The binder covered a largely hydrophobic surface of a bacterial cyclic diguanosine monophosphate-binding protein, running from two proline-containing loops across the helices near the end of the chain. Leucines and a tryptophan supplied much of this surface, with positively charged side chains among them.

Target sequence: MKHRRFRRIPFEAEVTLNVNDQVVAGELLDVAMKGALVGTEKELDLGQGDQCSLSITLPGTPILLDFQAELIHKEEHHYGFKFVSENLATLTHLRKLIELNTGDAEATRSELTEWLGN

Starting minibinder, 69 residues: MSVAERRVEEFFRDVGESISPEKFPYAIGFYLSDPEILRALLREEFGLTREERREFVRVAKERLRERLQ

Predicted structure:
């Protein structure tokens, strides 16, 4: 982690994992188009290369982004997943989630104000 | 208060509890600008009629403008 700048996620996003028919709650620590970093309170029964179902709740809505994901890295209770499959609607919402998570609010303020004015 | 107005209040509250104040107006704007998110939220989750969806968007934009002023 010292080789990568942590960005604090500006929102609370819940993650639900289905691991071998067990549902485990977690929180989204970071997200990109390729995958997600997830934190849990309990250790997952999941080895590197194993796949599970992963759902991210779009913050402030009941909308779920559903993925099949592969575990590629774990360190204590932090789990890095690669997205293996998702549908087109999920991809569209994922781009918005990433933009919200990483976007520069000051840089987009004028665009938002103009959009609201029309 | 109309059905649409109540749903806007619920939506703004739920987003505000999930997203930092700094990002809040931009999150609302991102959601309102995405037709797939709006369809899922307004038609599928909230079950709003066509007229109620139009009113929802009008009210939500108006209240977001007020927050940016």
């Amino acid at each position: 982690m010292k080789h990568r700048r942590f960005r604090r996620i500006p929102f609370e996003a819940e993650v639900t994992l289905n691991v071998n028919d067990q549902v485990v709650a977690g929180e989204l620590l970071d997200v990109a188009m390729k995958g997600a970093l997830v934190g849990t309170e309990k250790e997952l029964d999941l080895g590197q290369g194993d796949q599970c179902s992963l759902s991210i709740t779009l913050p402030g809505t009941p909308i779920l982004l559903d993925f099949q994901a592969e575990l590629i890295h774990k360190e204590e209770h932090h789990y890095g997943f690669k997205f293996v499959s998702e549908n087109l609607a999920t991809l569209t919402h994922l781009r918005k989630l990433i933009e919200l998570n990483t976007g520069d609010a000051e840089a987009t303020r004028s665009e938002l104000t103009e959009w609201l004015g029309n | 208060m109309s059905v649409a107005e109540r749903r806007v209040e619920e939506f703004f509250r739920d987003v505000g509890e999930s997203i930092s104040p700094e990002k809040f107006p931009y999150a609302i704007g991102f959601y309102l600008s995405d037709p797939e998110i709006l369809r899922a939220l307004l038609r599928e989750e909230f079950g709003l009629t066509r007229e109620e969806r139009r009113e929802f968007v009008r009210v939500a934009k108006e209240r977001l403008r007020e927050r940016l002023q």

At the start, the binder's first helix and the loop after it met the target loops at P10–E12 and L58–I63. Its second helix lay across target L100, R109 and W115, its third reached target H93 and I63, and its fourth rested on target L112 and L116. All structures were computed, and every change in binding reflects a model's assessment of the interface, not a measurement. Each trial edited the best binder so far, called the working design.

Trial 1 made F30Y/Y31K in the second helix. F30 had rested on target E99 and L100, while Y31 lay against target L58, P59 and T61 and hydrogen-bonded to the P59 backbone. The variant was predicted to bind more weakly. It could not be placed reliably, but both edits added polarity, probably unwelcome beside these leucines.

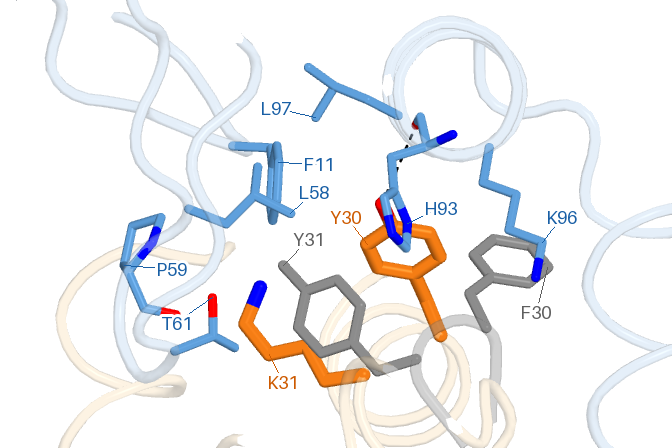
F30Y/Y31K near target L58, P59, T61 and K96, with old side chains gray, new ones orange and target residues blue. In every panel, a dashed line is a polar contact in that particular model; a bond that most other predictions lack is treated as absent in the text.

In trial 2, Y26R/L64M replaced a second-helix tyrosine touching target T108 and R109 and a fourth-helix leucine touching target L116. Predicted binding was about the same, and the edits were dropped. R26 met target L100 and T108 and hydrogen-bonded to the E99 backbone, while M64 added target W115. These new contacts brought no evident advantage.

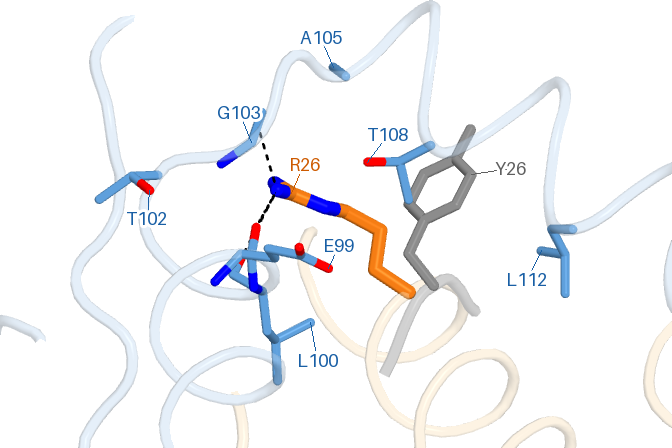
Y26R with target E99, L100 and T108.

Trial 3, Y26E/E45V, changed the same tyrosine along with a third-helix glutamate that lay against target P62. This binder was predicted to bind much more tightly and became the working design. In a shifted pose, E26 touched target A105 and formed a salt bridge with R109, whereas V45 only grazed the target. Charge pairing is a plausible reason, although the loss of E45 or the new pose may also have contributed.

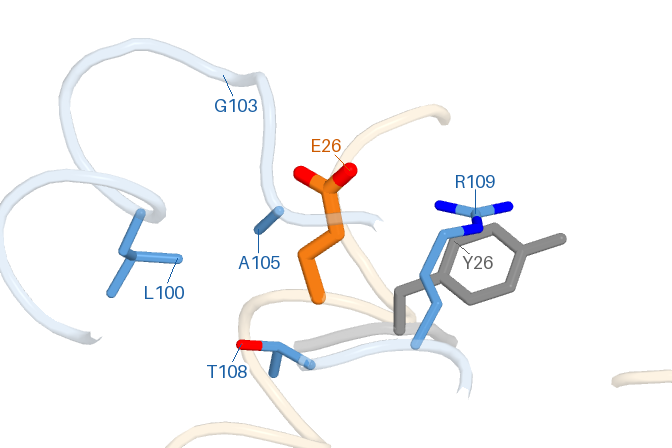
Y26E with target A105 and R109, the old binder laid onto the new pose.

Trial 4 introduced G29F/F30E into the second helix. G29 had only brushed target T108 and L112, and F30 now sat on target P59, K96 and L100. The pair was predicted to bind much more weakly. No dependable pose emerged; putting a carboxylate where a ring had covered nonpolar surface may have been costly.

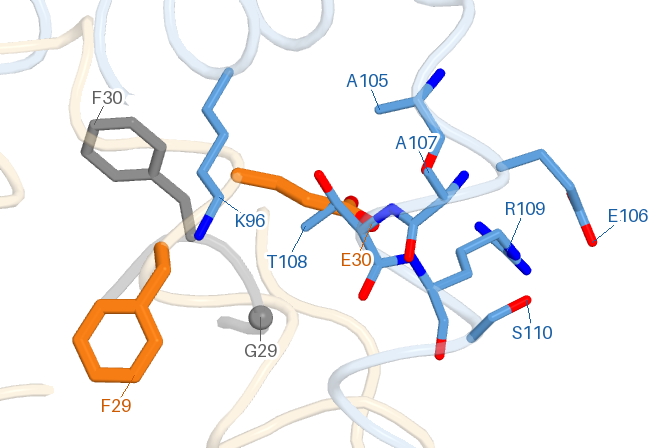
G29F/F30E laid onto the earlier pose, near target K96, T108 and R109.

Trial 5 combined G29F/V59I, pairing the same glycine edit with one at a fourth-helix valine that had no lasting target contact. Predicted binding was essentially unchanged, so the working design stayed. The pose shifted and F29 lay against target E111, L112 and W115, while I59 remained uninvolved. Contacts lost in the shift may have offset those gained.

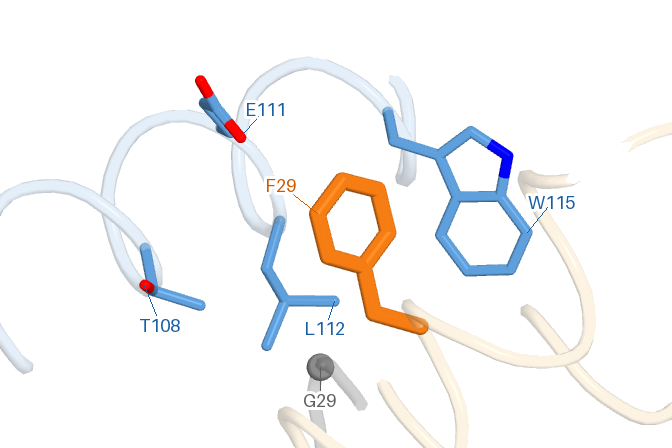
G29F with target E111, L112 and W115.

In trial 6, E26L/D34H replaced two acids: E26, paired with target R109, and the loop residue D34, which formed a salt bridge with target K96 and a hydrogen bond with H93. The resulting binder was predicted to bind more weakly. In a shifted pose, L26 touched target L100, T108 and R109, and H34 touched target K96. Such packing apparently did not replace the charge pairs.

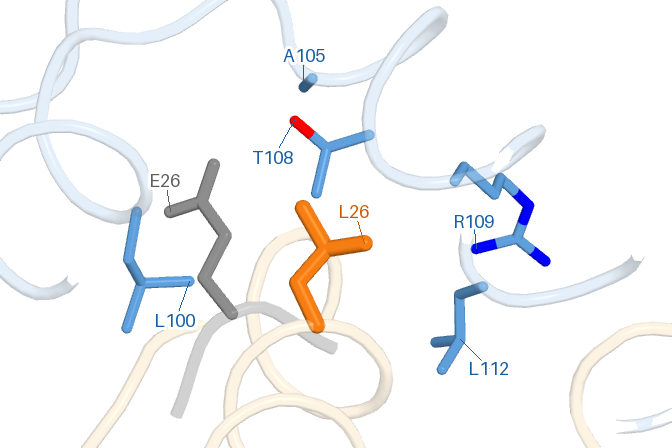
E26L with target L100, T108 and R109, the old binder laid onto the new pose.

Trial 7 made E17Q/L64Q. In the first helix, E17 had formed a salt bridge with target R4, while L64 had contacted target L112 and L116. The variant was predicted to bind far more weakly. Its placement was uncertain, and either the lost charge or a polar amide facing leucines could have been responsible.

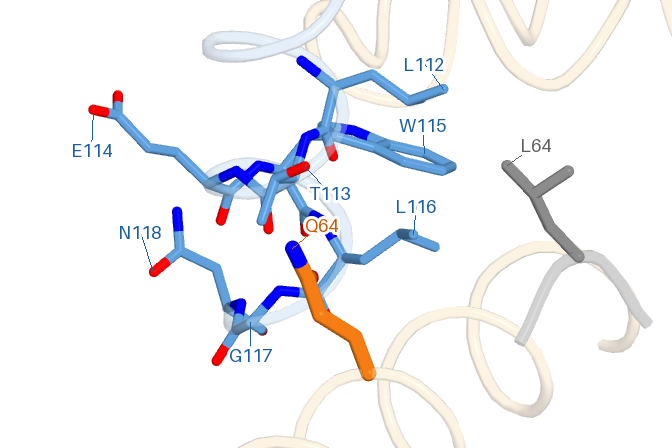
L64Q laid onto the earlier pose, near target L112, W115 and L116.

Trial 8, G29F/R65Q, changed the glycine beside target T108 and L112 and a fourth-helix arginine that touched target L116 and hydrogen-bonded to its backbone. Predicted to bind more tightly, it became the working design. F29 covered target E111, L112 and W115, and Q65 still touched L116 without the hydrogen bond. The pose shifted, giving binder S18 a backbone hydrogen bond with target E12. The ring plausibly filled vacant space, but since G29F/V59I had brought no gain, the credit belongs to the combination.

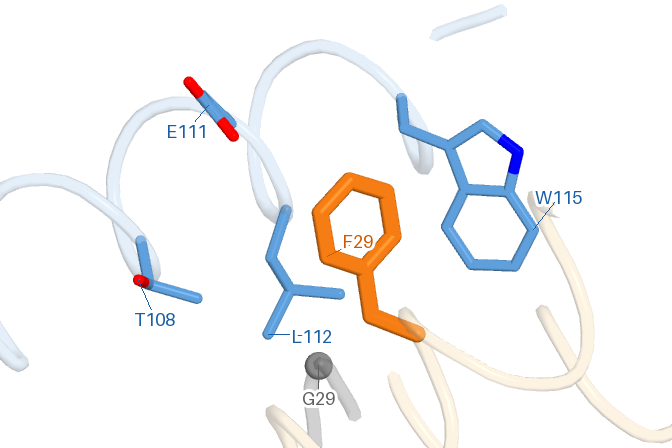
G29F with target T108, E111, L112 and W115.

Trial 9 tested Y31F/S33T in the second helix. Y31 had touched target L58 and T61 and hydrogen-bonded to the P59 backbone, and S33 had touched target W115. These edits gave a binder predicted to bind more weakly. F31 still lay against the loop and T33 against the tryptophan, but the hydrogen bond was gone. The missing tyrosine hydroxyl is a likely cause, although threonine also tends to suit helices poorly.

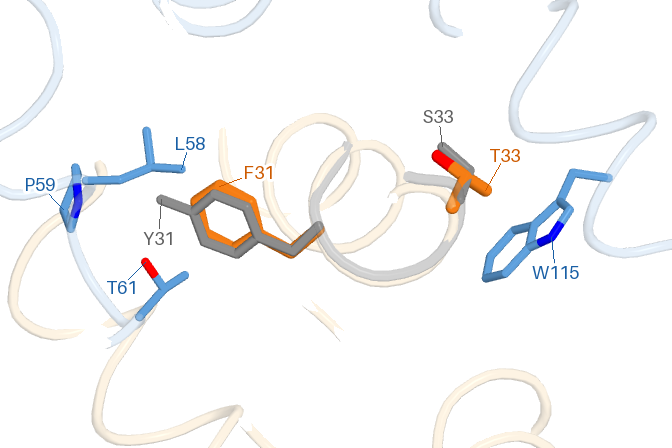
Y31F/S33T with target L58, P59, T61 and W115.

In trial 10, D34L/K61Y replaced the aspartate hydrogen-bonded to target H93 and a fourth-helix lysine lying along target W115 and L116. The variant was predicted to bind much more weakly. With no trustworthy pose, the cause remained open: leucine could not make the aspartate's polar contact, and tyrosine may have crowded the tryptophan.

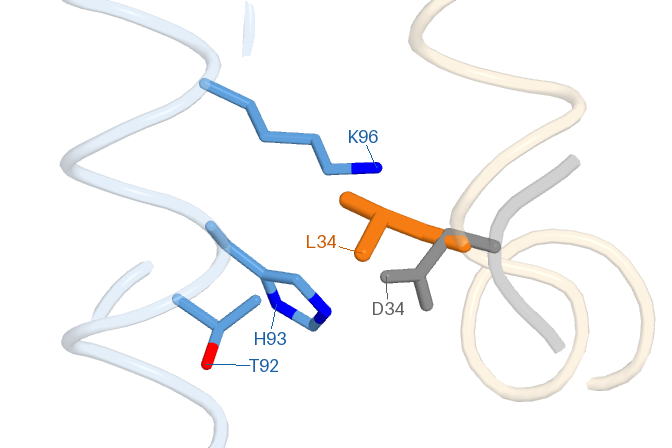
D34L laid onto the earlier pose, near target H93 and K96.

Trial 11, S20I/D34Q, changed that aspartate again, together with a loop serine that skimmed target P10. Here too the binder was predicted to bind far more weakly. I20 touched target R7 and P10 and made a backbone hydrogen bond with P10, but Q34 scarcely reached target H93 and K96. Losing the H93 bond, along with contacts at target P59 and G60, may have outweighed the additions.

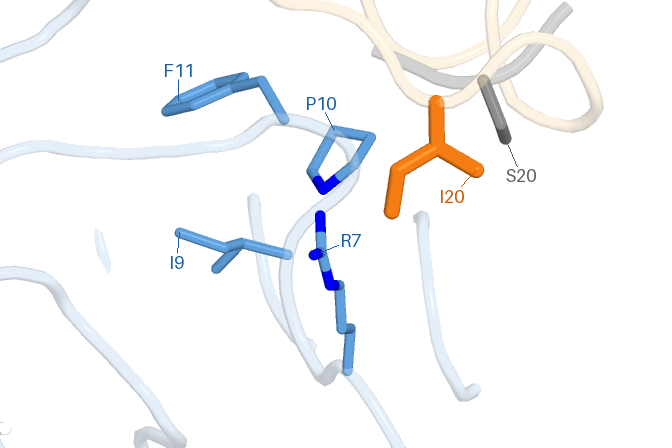
S20I with target R7, P10 and F11.

Trial 12 made Y31H/L32Q, altering the tyrosine bonded to the target P59 backbone and its neighbor, which rested on target W115. The pair was predicted to bind much more weakly. The model settled on no clear arrangement, but both edits reduced hydrophobic surface on the second helix, which probably suited this site poorly.

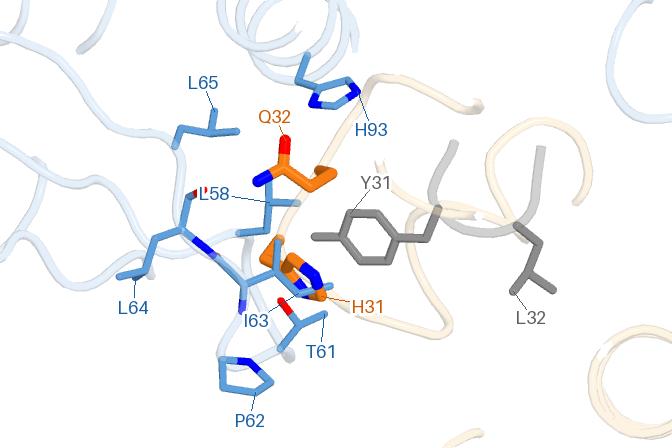
Y31H/L32Q laid onto the earlier pose, near target L58, T61 and I63.

Trial 13, D14F/L68I, involved a first-helix aspartate against target G60 and a fourth-helix leucine against target L112. It was predicted to bind far more weakly. The new contacts could not be established. A bulky ring beside the loop, or a side chain branching close to the helix backbone, might have disturbed the fit.

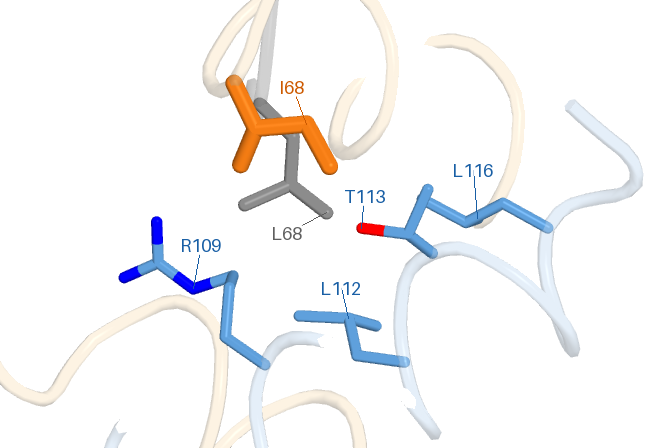
L68I with target R109, L112 and L116.

In trial 14, F29M/A40F exchanged the ring on target E111, L112 and W115 and enlarged a third-helix alanine touching target I63. The result was predicted to bind much more weakly. Both new residues kept the same partners, so their contacts do not explain the decline. Elsewhere, binder S18 lost its backbone bond to target E12, suggesting a poorer overall fit.

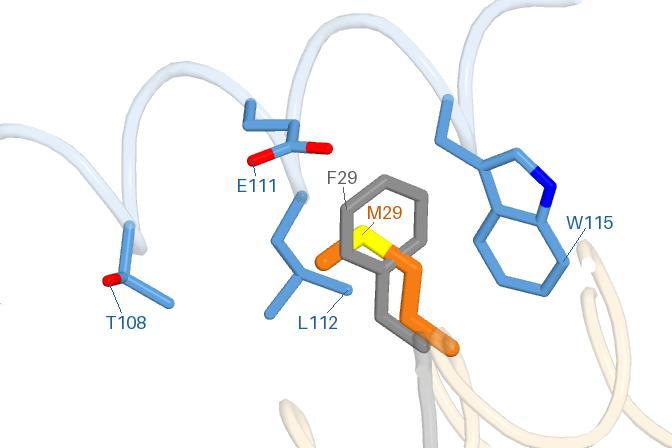
F29M with target E111, L112 and W115.

Trial 15 made D14E/F29I, lengthening the acid beside target G60 and replacing the same ring. This variant was also predicted to bind much more weakly. E14 had no stable contact, I29 retained target L112 and W115 but not E111, and binder E26 lost its salt bridge. Isoleucine may have lacked the ring's reach, though its effect was not isolated.

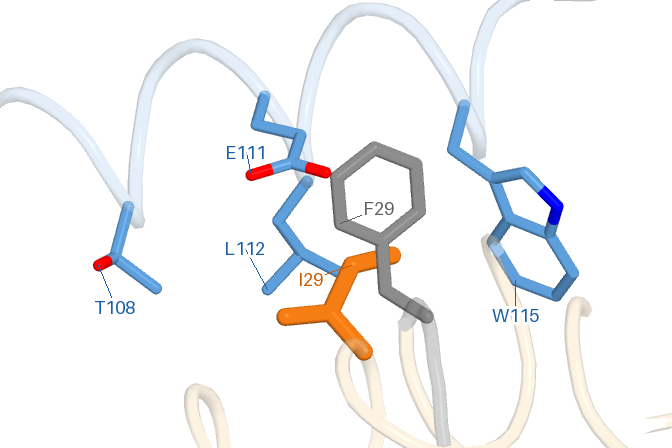
F29I with target E111, L112 and W115.

Trial 16 introduced I19V/A27M. The loop residue I19 had contacted target F11 and P59, and A27 in the second helix had touched only target L100. The variant was predicted to bind much more tightly and became the working design. V19 kept target F11, while M27 spanned target F11, P59, L97 and L100, and binder D34 regained its salt bridge with target K96. The flexible methionine probably filled a hydrophobic hollow between the target's loops and helix, perhaps using room left by the smaller valine.

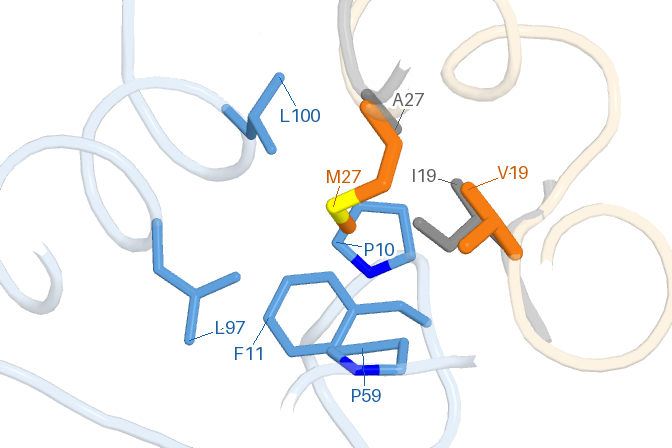
I19V/A27M with target F11, P59, L97 and L100.

Trial 17 placed V15A/S18N in the first helix. V15 had lightly touched target P59 and G60, while S18 lay against P59 and shared a backbone hydrogen bond with target E12. The binder was now predicted to bind far more weakly. Neither new residue held a contact, suggesting that this edge had loosened; even a bond between backbones can depend on how nearby side chains fit.

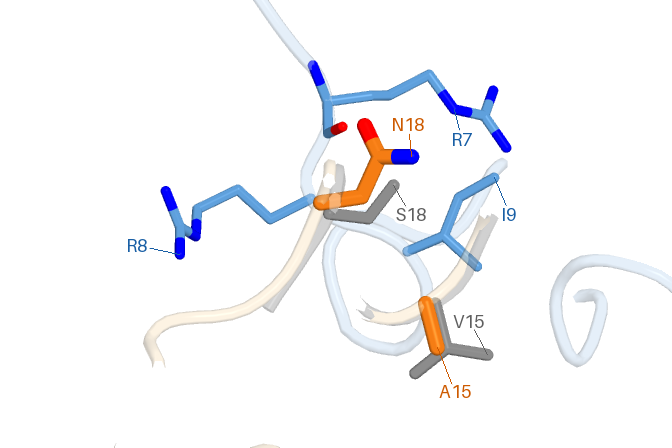
V15A/S18N near target R7, R8 and I9, the old binder laid onto the new pose.

In trial 18, S20K/L64F changed a serine that by now touched and hydrogen-bonded to target P10, and the leucine on target L116. The pair was predicted to bind much more weakly. K20 kept only the bond between backbones, F64 reached target L112, W115 and L116, and binder E26 lost its salt bridge. The broader packing apparently failed to compensate for the lost polar contacts.

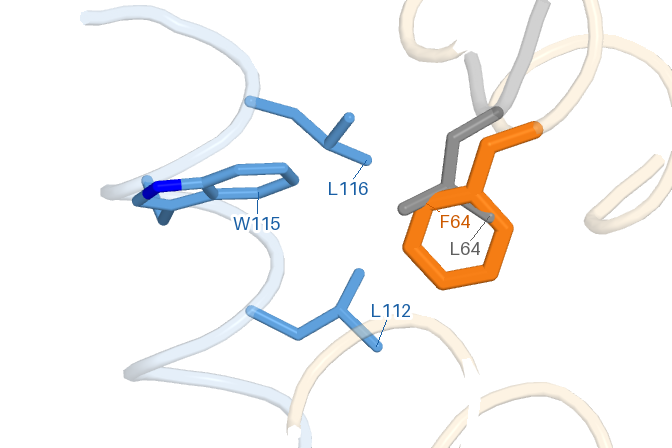
L64F with target L112, W115 and L116.

Trial 19 made K23E/F29I in the second helix. K23 had touched target P10 and hydrogen-bonded to the L100 backbone, and F29 had covered target E111, L112 and W115. The variant was predicted to bind far more weakly. No reliable pose was found, but a carboxylate cannot donate a hydrogen bond to a backbone carbonyl, and removing the ring may have added to the cost.

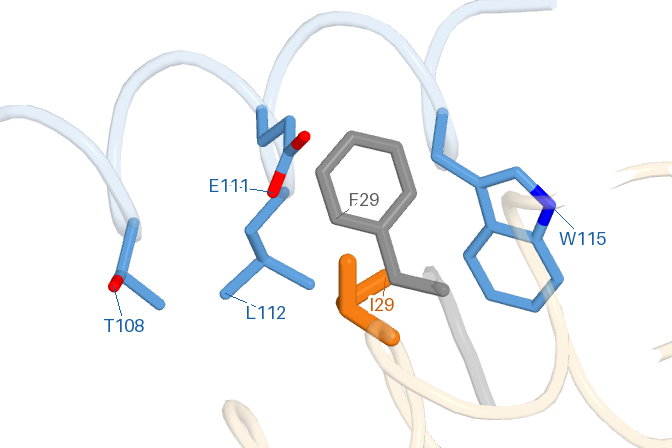
F29I with target T108, E111, L112 and W115.

The best design overall was that of trial 16. It carried I19V/Y26E/A27M/G29F/E45V/R65Q, had a confidently modelled interface, and was predicted to bind much more tightly than the starting binder.

Final sequence: MSVAERRVEEFFRDVGESVSPEKFPEMIFFYLSDPEILRALLREVFGLTREERREFVRVAKERLQERLQ

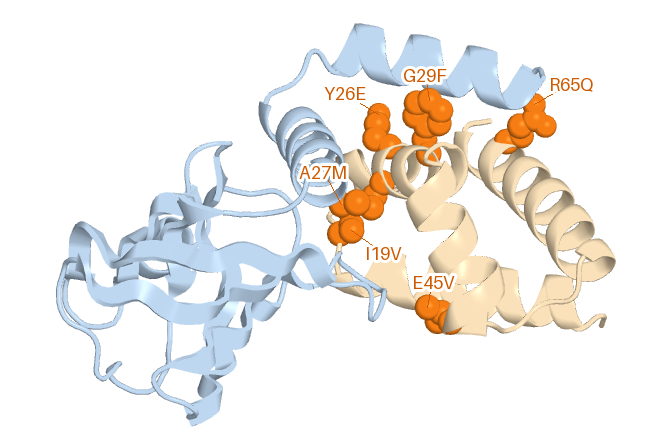
The final complex, with the target pale blue, the binder pale orange and side chains that differ from the start as orange spheres.

The predictions favored a binder whose second helix carried large, mostly hydrophobic side chains: methionine at 27, accompanied by valine at 19, among target F11, P59, L97 and L100; phenylalanine at 29 on target L112 and W115; and phenylalanine at 30 against target H93, K96 and L97. Binder L32, K61, L64, Q65 and L68 completed the cover over target L112, W115 and L116.

Around this core, they favored well-matched polar groups: glutamate at 26 facing target R109, aspartate at 34 facing target H93 and K96, and tyrosine at 31 and lysine at 23 bonding to the target backbone. Small serines at 18 and 20 accompanied backbone pairing with target E12 and P10.

Because edits came in pairs, these preferences remain inferences. The combinations to avoid were those that made the core more polar, removed the acids at 26 or 34, replaced the ring at 29 or enlarged the serines at 18 or 20. Touching more target residues was not, by itself, enough to improve predicted binding.